A phenylalanine flanked by leucines gives this site on Spiroplasma dihydrofolate reductase a greasy patch, with polar loops and lysines nearby. The binder is a nanobody, and its variants show what suits that surface. Every structure and outcome here is computed, and no affinity has been measured.

Target: MISFLWAQTESGIIGKDNQLPWNIKEEMQHFINYTKGKTVLMGRNTWESLSVKPLPNRKNILITSRKLEKSYNNLEISKNLKEILEKYKSTNEELVVIGGSQIYSTAFDYADKLVISVIKEEYQGDKYAPKWDKNDFNLTKEENYKEFTVYYYERY

Starting nanobody: QLQLVESGGGLVQAGGSMRLSCAASRNEDLALMGWHRQAPGKQRELVAKIFDDSIDYADSVKGRFTISRDNTKNTVYLQMNSLKVEDTAVYYCAAARSAFSRFYWGQGTQVTVSS

Predicted complex (target, then binder):
């Protein structure tokens, strides 16, 4: 089971200067609650943007061909994105893809679910959400918050 | 603008104790607060951090240092016991609003452990 998780503005902005343009407590809490106890997958740029790495209380998978200076008990490093995606596609265990833009684009055909926070206020940025066709997915749930709405999609 | 103010540094004999504090200038939710240090000629390294309900310590300070946080004051503390000369460094408070935000840093406070 493979889920994609991100937050964006209505115009599709997901980041600026390797950080979030917004500071929305409930959206950060949504991310924490959704991913805790699961496996998260990310590329090098997202890993470098984390102010806490690895993310605690969850298994982290980092896709990179580079070596890290330090090892971590809850971190797996792989240079084979397709192998990881194929593994989780065939199991009931949820893999949550958390970015960045290149990983979302490369892995998109593997996504079974999209969990997308849409921030109500507009922000400027330099990273964008993947382009995708809403006709390929069924909207199954909306959760409305004061500053954002979470949309849950499942691939047909 | 968020600012972090450290206090409590100074000179202490080896085997002694010291408590550092760091207060955020605003009452806002900070997902991460912690302490880093930089010894002369070395790179800045993590000492201890609190993120959500998780606490992490550098191996070199486990069992000697204790991090704690008062969310009502947006203040983080570092209790340092059984201090060693090797703990001599400038200690920096660090905070982030989320897992994906850059660190805010304090100006640092000097801790000097004499033999």
């Amino acid at each position: 089971m493979i889920s994609f998780l991100w937050a964006q503005t209505e115009s599709g902005i997901i980041g600026k200067d390797n950080q979030l343009p917004w500071n929305i407590k409930e959206e950060m809490q949504h991310f924490i609650n959704y991913t805790k106890g699961k496996t998260v997958l990310m590329g090098r740029n997202t890993w470098e943007s984390l102010s806490v790495k690895p993310l605690p209380n969850r298994k982290n998978i980092l896709i990179t061909s580079r070596k890290l200076e330090k090892s971590y008990n809850n971190l797996e490093i792989s240079k084979n994105l397709k192998e990881i995606l194929e593994k989780y596609k065939s199991t009931n265990e949820e893999l949550v893809v958390i970015g960045g833009s290149q990983i979302y684009s490369t892995a998109f055909d593997y996504a079974d679910k999209l969990v997308i926070s849409v921030i109500k206020e507009e922000y400027q940025g330099d990273k964008y959400a993947p382009k995708w066709d809403k006709n390929d997915f069924n909207l199954t749930k909306e959760e409305n918050y004061k500053e954002f709405t979470v949309y849950y999609y499942e691939r047909y | 603008q968020l600012q972090l103010v450290e206090s409590g540094g100074g000179l202490v004999q080896a085997g002694g104790s010291m408590r550092l504090s760091c207060a955020a200038s605003r009452n806002e939710d900070l997902a991460l607060m912690g302490w880093h240090r930089q010894a002369p000629g070395k790179q800045r390294e993590l000492v201890a951090k609190i993120f959500d309900d998780s606490i992490d310590y550098a191996d070199s300070v486990k069992g000697r240092f204790t991090i704690s946080r008062d969310n009502t004051k947006n203040t983080v503390y570092l209790q340092m016991n059984s201090l060693k000369v090797e703990d001599t460094a400038v200690y920096y408070c660090a905070a982030a609003r989320s897992a994906f935000s850059r660190f805010y840093w304090g100006q640092g406070t000097q801790v000097t452990v004499s033999s």

Numbering runs sequentially along each chain, without an antibody scheme. Each design edits the running best, which begins as the starting nanobody.

## Design 1: Lys49

Problem: What does arginine in place of Lys49 do in CDR2?

Solution: It comes out ahead in the prediction and becomes the running best. Lysine only grazes target Val52 and Lys53, whereas arginine rests against Val52, perhaps helped by its broader tip.

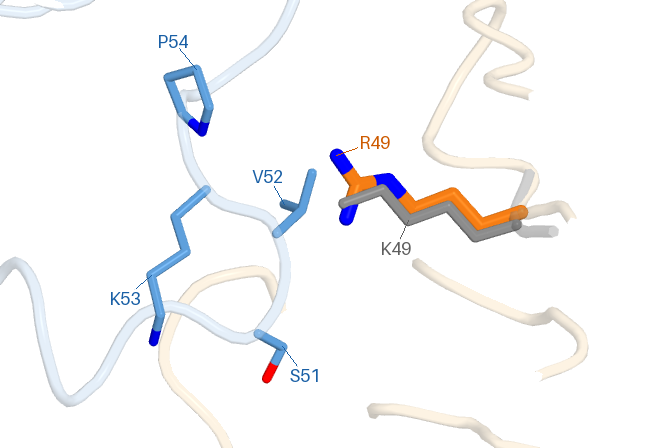
Arginine (orange) in place of Lys49 (gray), with target Val52 and Lys53 in blue. Throughout, dashed lines are the polar contacts of just the one model drawn; the text goes by what most predictions agree on, which may be fewer bonds.

## Design 2: Phe100

Problem: Can methionine serve in place of Phe100 in CDR3?

Solution: Predicted binding is far weaker. Phenylalanine nestles among target Leu20, Phe31 and Leu50, while the variant cannot be placed reliably. Both side chains are hydrophobic, so the ring's shape probably matters.

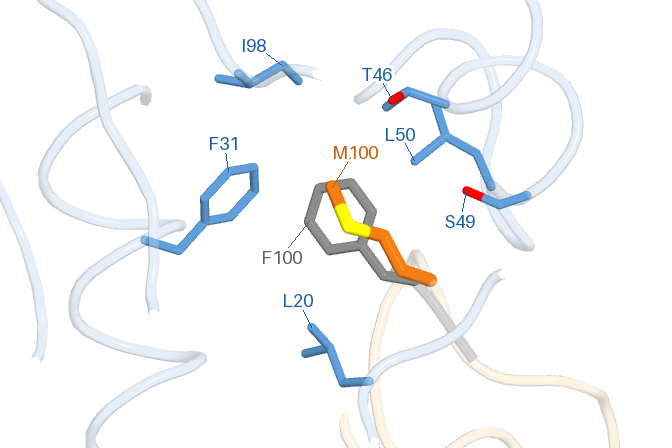
Methionine in place of Phe100, with target Leu20, Phe31 and Leu50.

## Design 3: Phe51

Problem: How does tyrosine fare in place of Phe51 in CDR2?

Solution: The calculation disfavors it. Either ring meets target Ile32, Val52 and Pro56, but binder Ala99 loses contact with target Met28. A hydroxyl may sit poorly against this nonpolar surface.

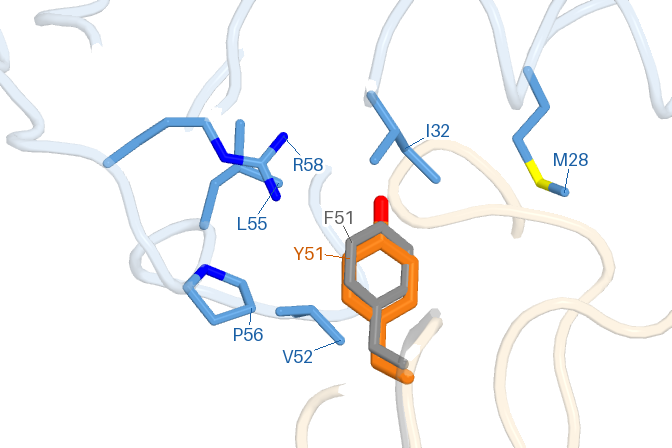
Tyrosine in place of Phe51, with target Ile32, Val52 and Pro56.

## Design 4: Phe51

Problem: What about tryptophan in place of Phe51?

Solution: It comes out behind in the prediction. The larger ring additionally reaches target Leu55 and Arg58, yet binder Ala99 again parts from target Met28. Extra bulk may shift how the nanobody sits.

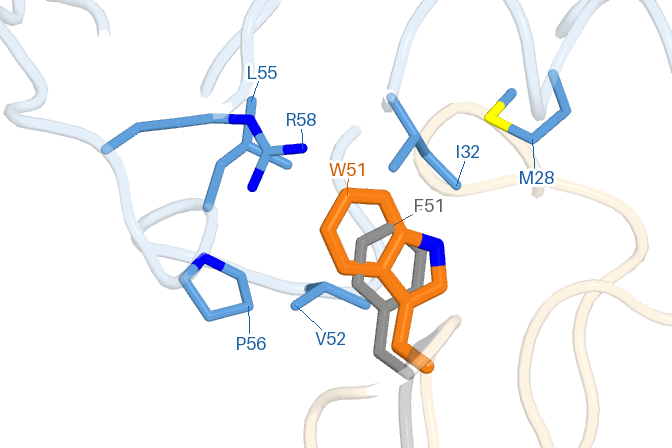
Tryptophan in place of Phe51, with target Ile32, Leu55 and Arg58.

## Design 5: Asp29 and Asp52

Problem: What follows from isoleucine in place of Asp29 in CDR1, plus asparagine in place of Asp52 in CDR2?

Solution: The predicted effect is negative. Position 29 keeps its contacts with target Asn23 and Lys25. Asn52 still touches target Ile32 but lacks the salt bridge to Lys36, a plausible cause, though the edits are not tested separately.

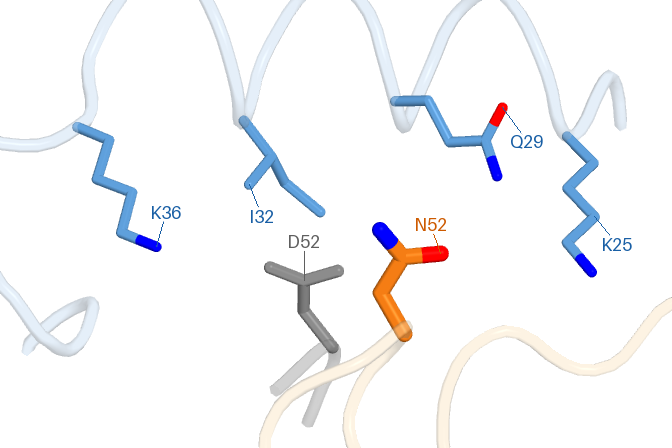
Asparagine in place of Asp52, with target Ile32 and Lys36.

## Design 6: Asp56 and Phe100

Problem: How does tyrosine in place of Asp56 in CDR2 combine with serine in place of Phe100?

Solution: The pair is far less likely to bind, by the model, and no dependable pose emerges. Asp56 only skims target Pro56, so losing the well-packed ring at 100 is the likelier explanation, though unproven.

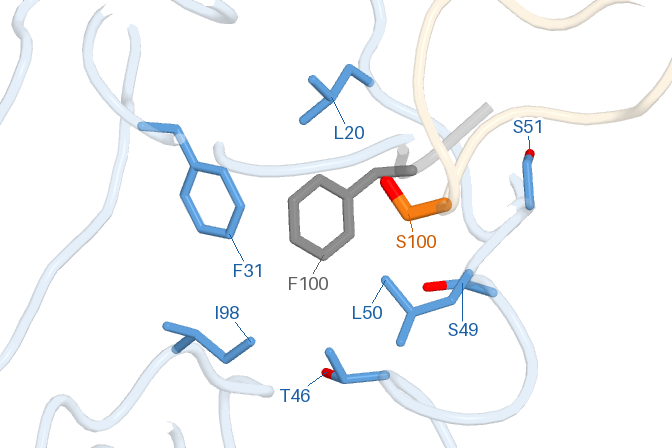
Serine in place of Phe100, laid onto the earlier pose, with target Leu20, Phe31 and Leu50.

## Design 7: Ser54

Problem: What happens with glutamate in place of Ser54 in CDR2?

Solution: Predicted binding is weaker. Glutamate leaves target Pro56 for a salt bridge with Lys36 and a hydrogen bond to Asn57. Meanwhile binder Leu32 and Ala99 lose their packing against target Ser51 and Met28, respectively, which may outweigh the polar gains.

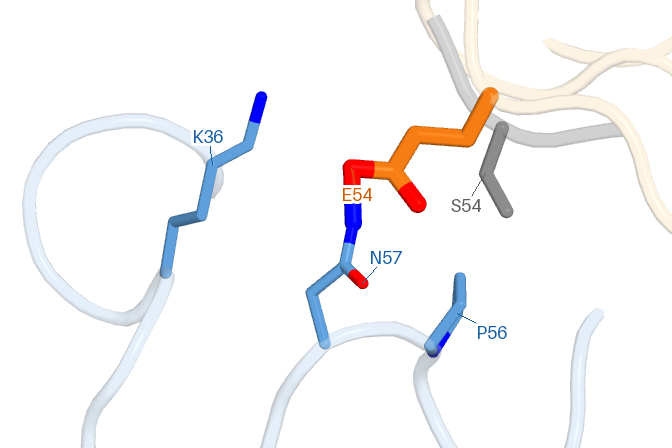
Glutamate in place of Ser54, with target Lys36, Pro56 and Asn57.

## Design 8: Leu32

Problem: Does phenylalanine in place of Leu32 suit CDR1?

Solution: It is strongly disfavored by the calculation. Leucine touches target Ser51 and Val52, while the ring keeps only Val52. Binder Arg49 gains a hydrogen bond to the backbone of target Pro54, but the ring may be too bulky for this spot.

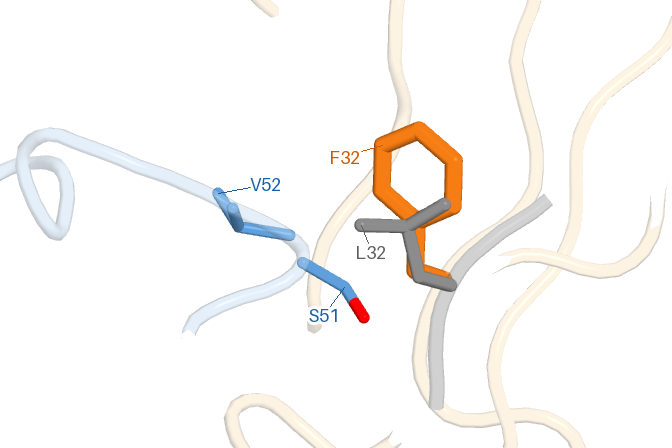
Phenylalanine in place of Leu32, with target Ser51 and Val52.

## Design 9: Arg97

Problem: What does lysine in place of Arg97 do in CDR3?

Solution: The prediction is about level, so arginine stays. Both long, positive side chains lean on target Asn23. Binder Ser98 and Ala99 gain backbone hydrogen bonds to target Ser51, while binder Ser101 loses one.

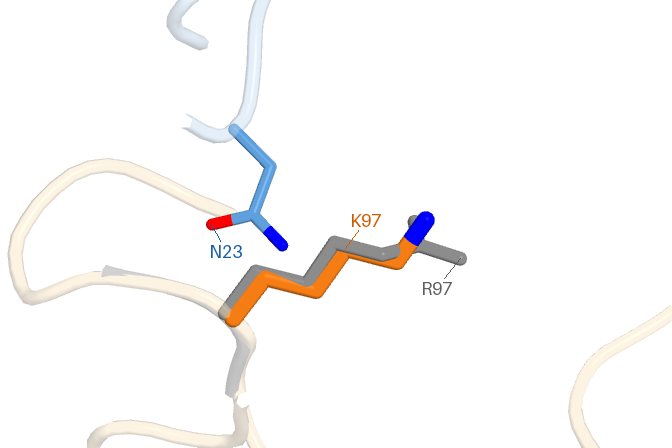
Lysine in place of Arg97, with target Asn23.

## Design 10: Phe51 and Ser101

Problem: What comes of glycine in place of Phe51, with lysine in place of Ser101 in CDR3?

Solution: The design falls far behind in the prediction, with no trustworthy pose. Glycine removes the ring covering target Ile32, Val52 and Pro56, and lysine adds bulk where the backbone bonds to target Ser51. Either could be responsible.

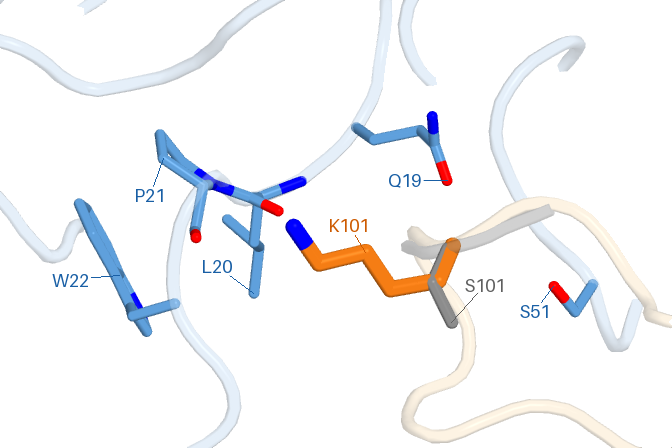
Lysine in place of Ser101, laid onto the earlier pose, with target Gln19, Trp22 and Ser51.

## Design 11: Ala99

Problem: How does aspartate fare in place of Ala99 in CDR3?

Solution: The predicted effect is strongly negative. Alanine touches target Met28 and pairs backbone to backbone with Ser51, whereas the variant's placement is uncertain. A larger, charged group probably fits badly in these greasy surroundings.

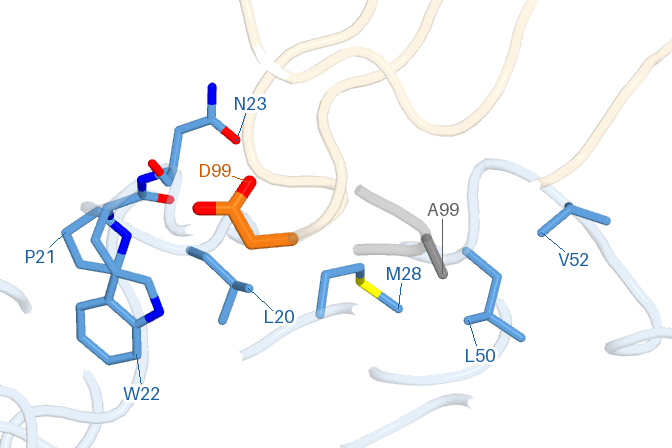
Aspartate in place of Ala99, laid onto the earlier pose, with target Leu20, Met28 and Leu50.

## Design 12: Arg49 and Phe103

Problem: What about glutamate in place of Arg49, plus arginine in place of Phe103 in CDR3?

Solution: The calculation favors the pair, and both edits join the running best. Glu49 retains little contact with target Val52, but Arg103 keeps the packing against target Ser51 and adds a hydrogen bond to its backbone, which a phenyl ring cannot donate.

Binder Phe100 also gains a backbone bond with target Leu20, and binder Ser98 and Ala99 gain bonds to target Ser51 as binder Ser101 loses one. Neither edit can be credited alone.

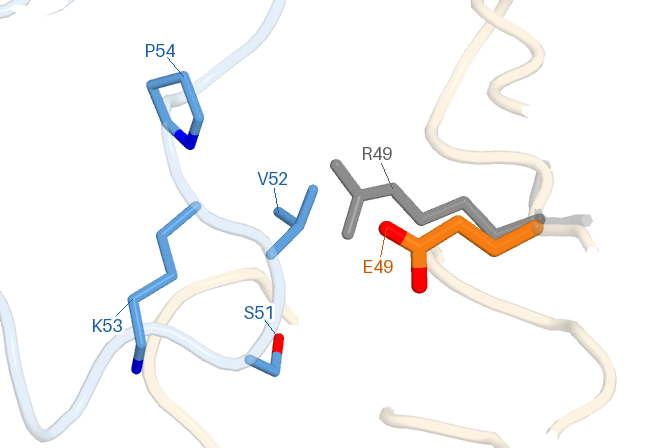
Glutamate in place of Arg49, with target Val52 and Lys53.

## Design 13: Asp52

Problem: Can glutamate serve in place of Asp52?

Solution: It is less likely to bind, by the model. Contact with target Ile32 survives, but the salt bridge to Lys36 goes, and binder Phe51 loses target Leu55. The longer chain may misplace an otherwise identical charge.

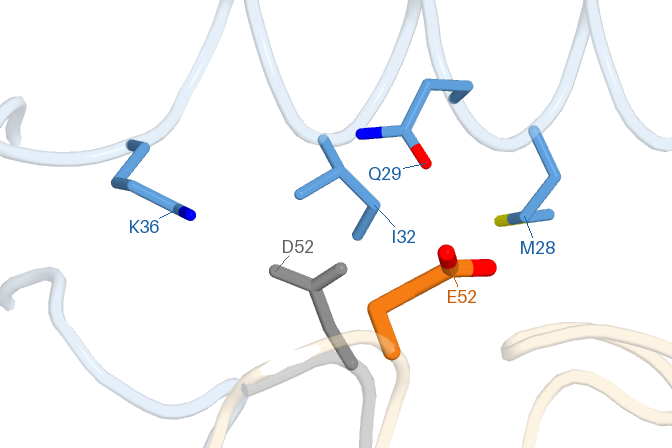
Glutamate in place of Asp52, with target Ile32 and Lys36.

## Design 14: Ala99 and Phe100

Problem: What happens with phenylalanine in place of Ala99 and leucine in place of Phe100?

Solution: Predicted binding is much weaker. The original pair makes backbone bonds with target Ser51 and Leu20, while the variant finds no convincing pose. Crowding at 99, losing the ring at 100, or both could explain it.

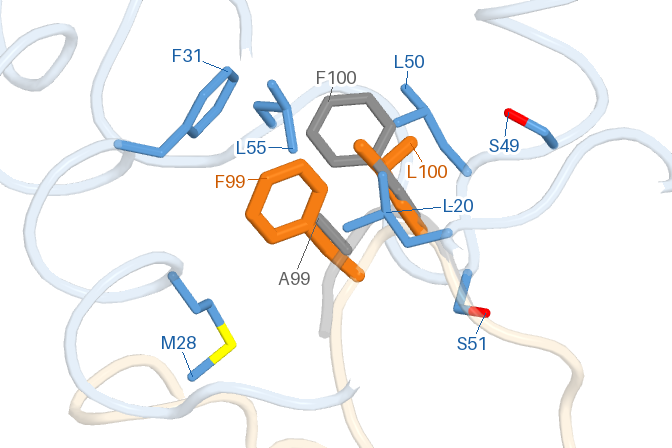
Phenylalanine in place of Ala99 and leucine in place of Phe100, with target Leu20, Met28 and Phe31.

## Design 15: Asp29

Problem: Does tyrosine in place of Asp29 suit CDR1?

Solution: Predicted binding is stronger, making this the running best. Tyrosine gives up a salt bridge with target Lys25 but still lies against it, reaches Met28 and makes a backbone hydrogen bond to Asn23. Ring packing on those long side chains seems to repay the lost charge.

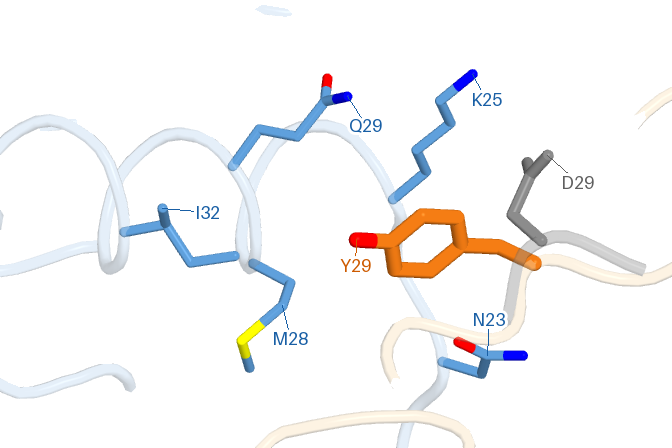
Tyrosine in place of Asp29, with target Asn23, Lys25 and Met28.

## Design 16: Ala99

Problem: What does asparagine in place of Ala99 do?

Solution: It is heavily disfavored by the calculation. It keeps the backbone bond with target Ser51 and reaches Met28, Phe31 and Leu55, probably burying a polar amide among nonpolar groups. Binder Phe51 loses target Leu55, and binder Asp53 loses its salt bridge with target Lys36.

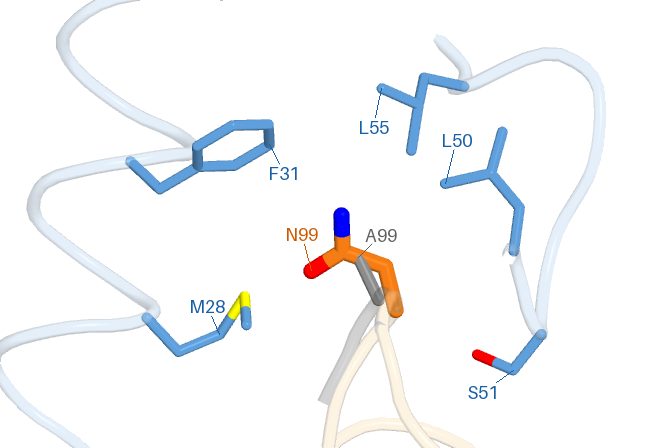
Asparagine in place of Ala99, with target Met28, Phe31 and Leu55.

## Design 17: Ala96

Problem: How does valine fare in place of Ala96 in CDR3?

Solution: It comes out far behind in the prediction. Valine presses on target Ser51, which alanine only brushes. Binder Ser101 gains a backbone bond there, but binder Ser98 and Phe100 lose theirs to target Ser51 and Leu20, suggesting that the branched side chain displaces the loop.

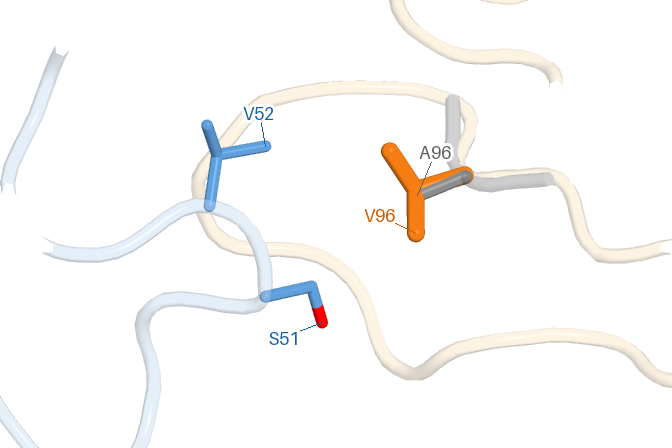
Valine in place of Ala96, with target Ser51 and Val52.

## Design 18: Arg102

Problem: What follows from lysine in place of Arg102 in CDR3?

Solution: Predicted binding is essentially unchanged, and arginine stays. Both residues lie against target Gln19 and bond to it through their backbone, so arginine's tip appears dispensable.

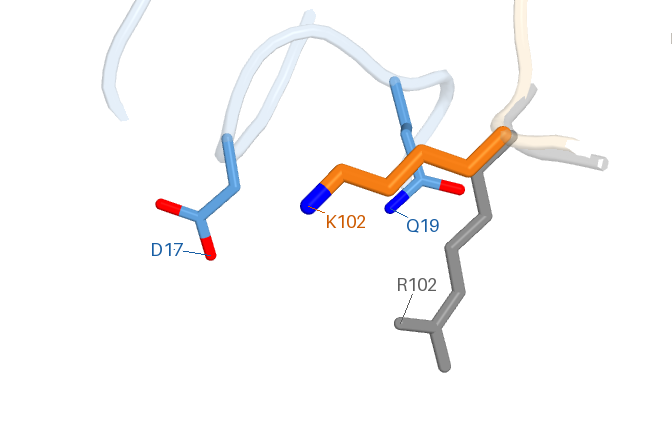
Lysine in place of Arg102, with target Asp17 and Gln19.

## What the predictions favor

Design 15 is the overall best, far ahead of the start in the prediction. It carries tyrosine in place of Asp29, glutamate in place of Lys49 and arginine in place of Phe103.

Final nanobody: QLQLVESGGGLVQAGGSMRLSCAASRNEYLALMGWHRQAPGKQRELVAEIFDDSIDYADSVKGRFTISRDNTKNTVYLQMNSLKVEDTAVYYCAAARSAFSRRYWGQGTQVTVSS

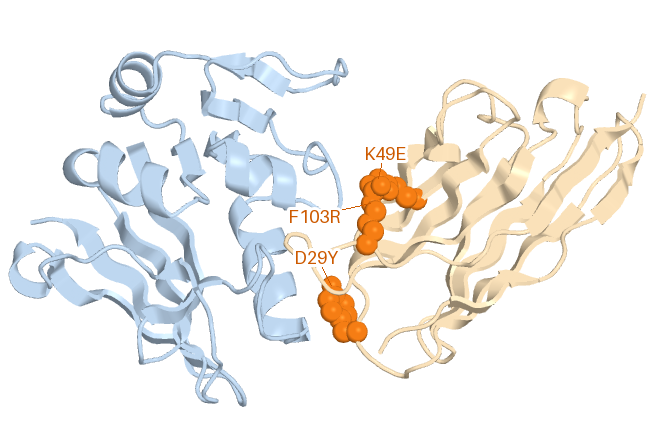
The final complex, with the target pale blue, the binder pale orange and side chains that differ from the start as orange spheres.

The predictions favor two phenylalanines on the binder: Phe100 against target Leu20, Phe31, Thr46 and Leu50, and Phe51 against target Ile32, Val52, Leu55 and Pro56. Around them, they favor tyrosine at 29, leucine at 32 and aspartate at 52, with binder Asp53 supplying the final salt bridge to target Lys36. Alanines at 96 and 99 appear to let the CDR3 backbone bond with target Ser51 and Leu20. Arginine at 103, assessed only alongside glutamate at 49, adds a bond to target Ser51, and positions 97 and 102 accept arginine or lysine.

The predictions argue against replacing either phenylalanine, enlarging positions 32, 96 or 99, or putting glutamate at 52 or 54. On this target, a new contact often fails to pay in the model when it disturbs existing ones.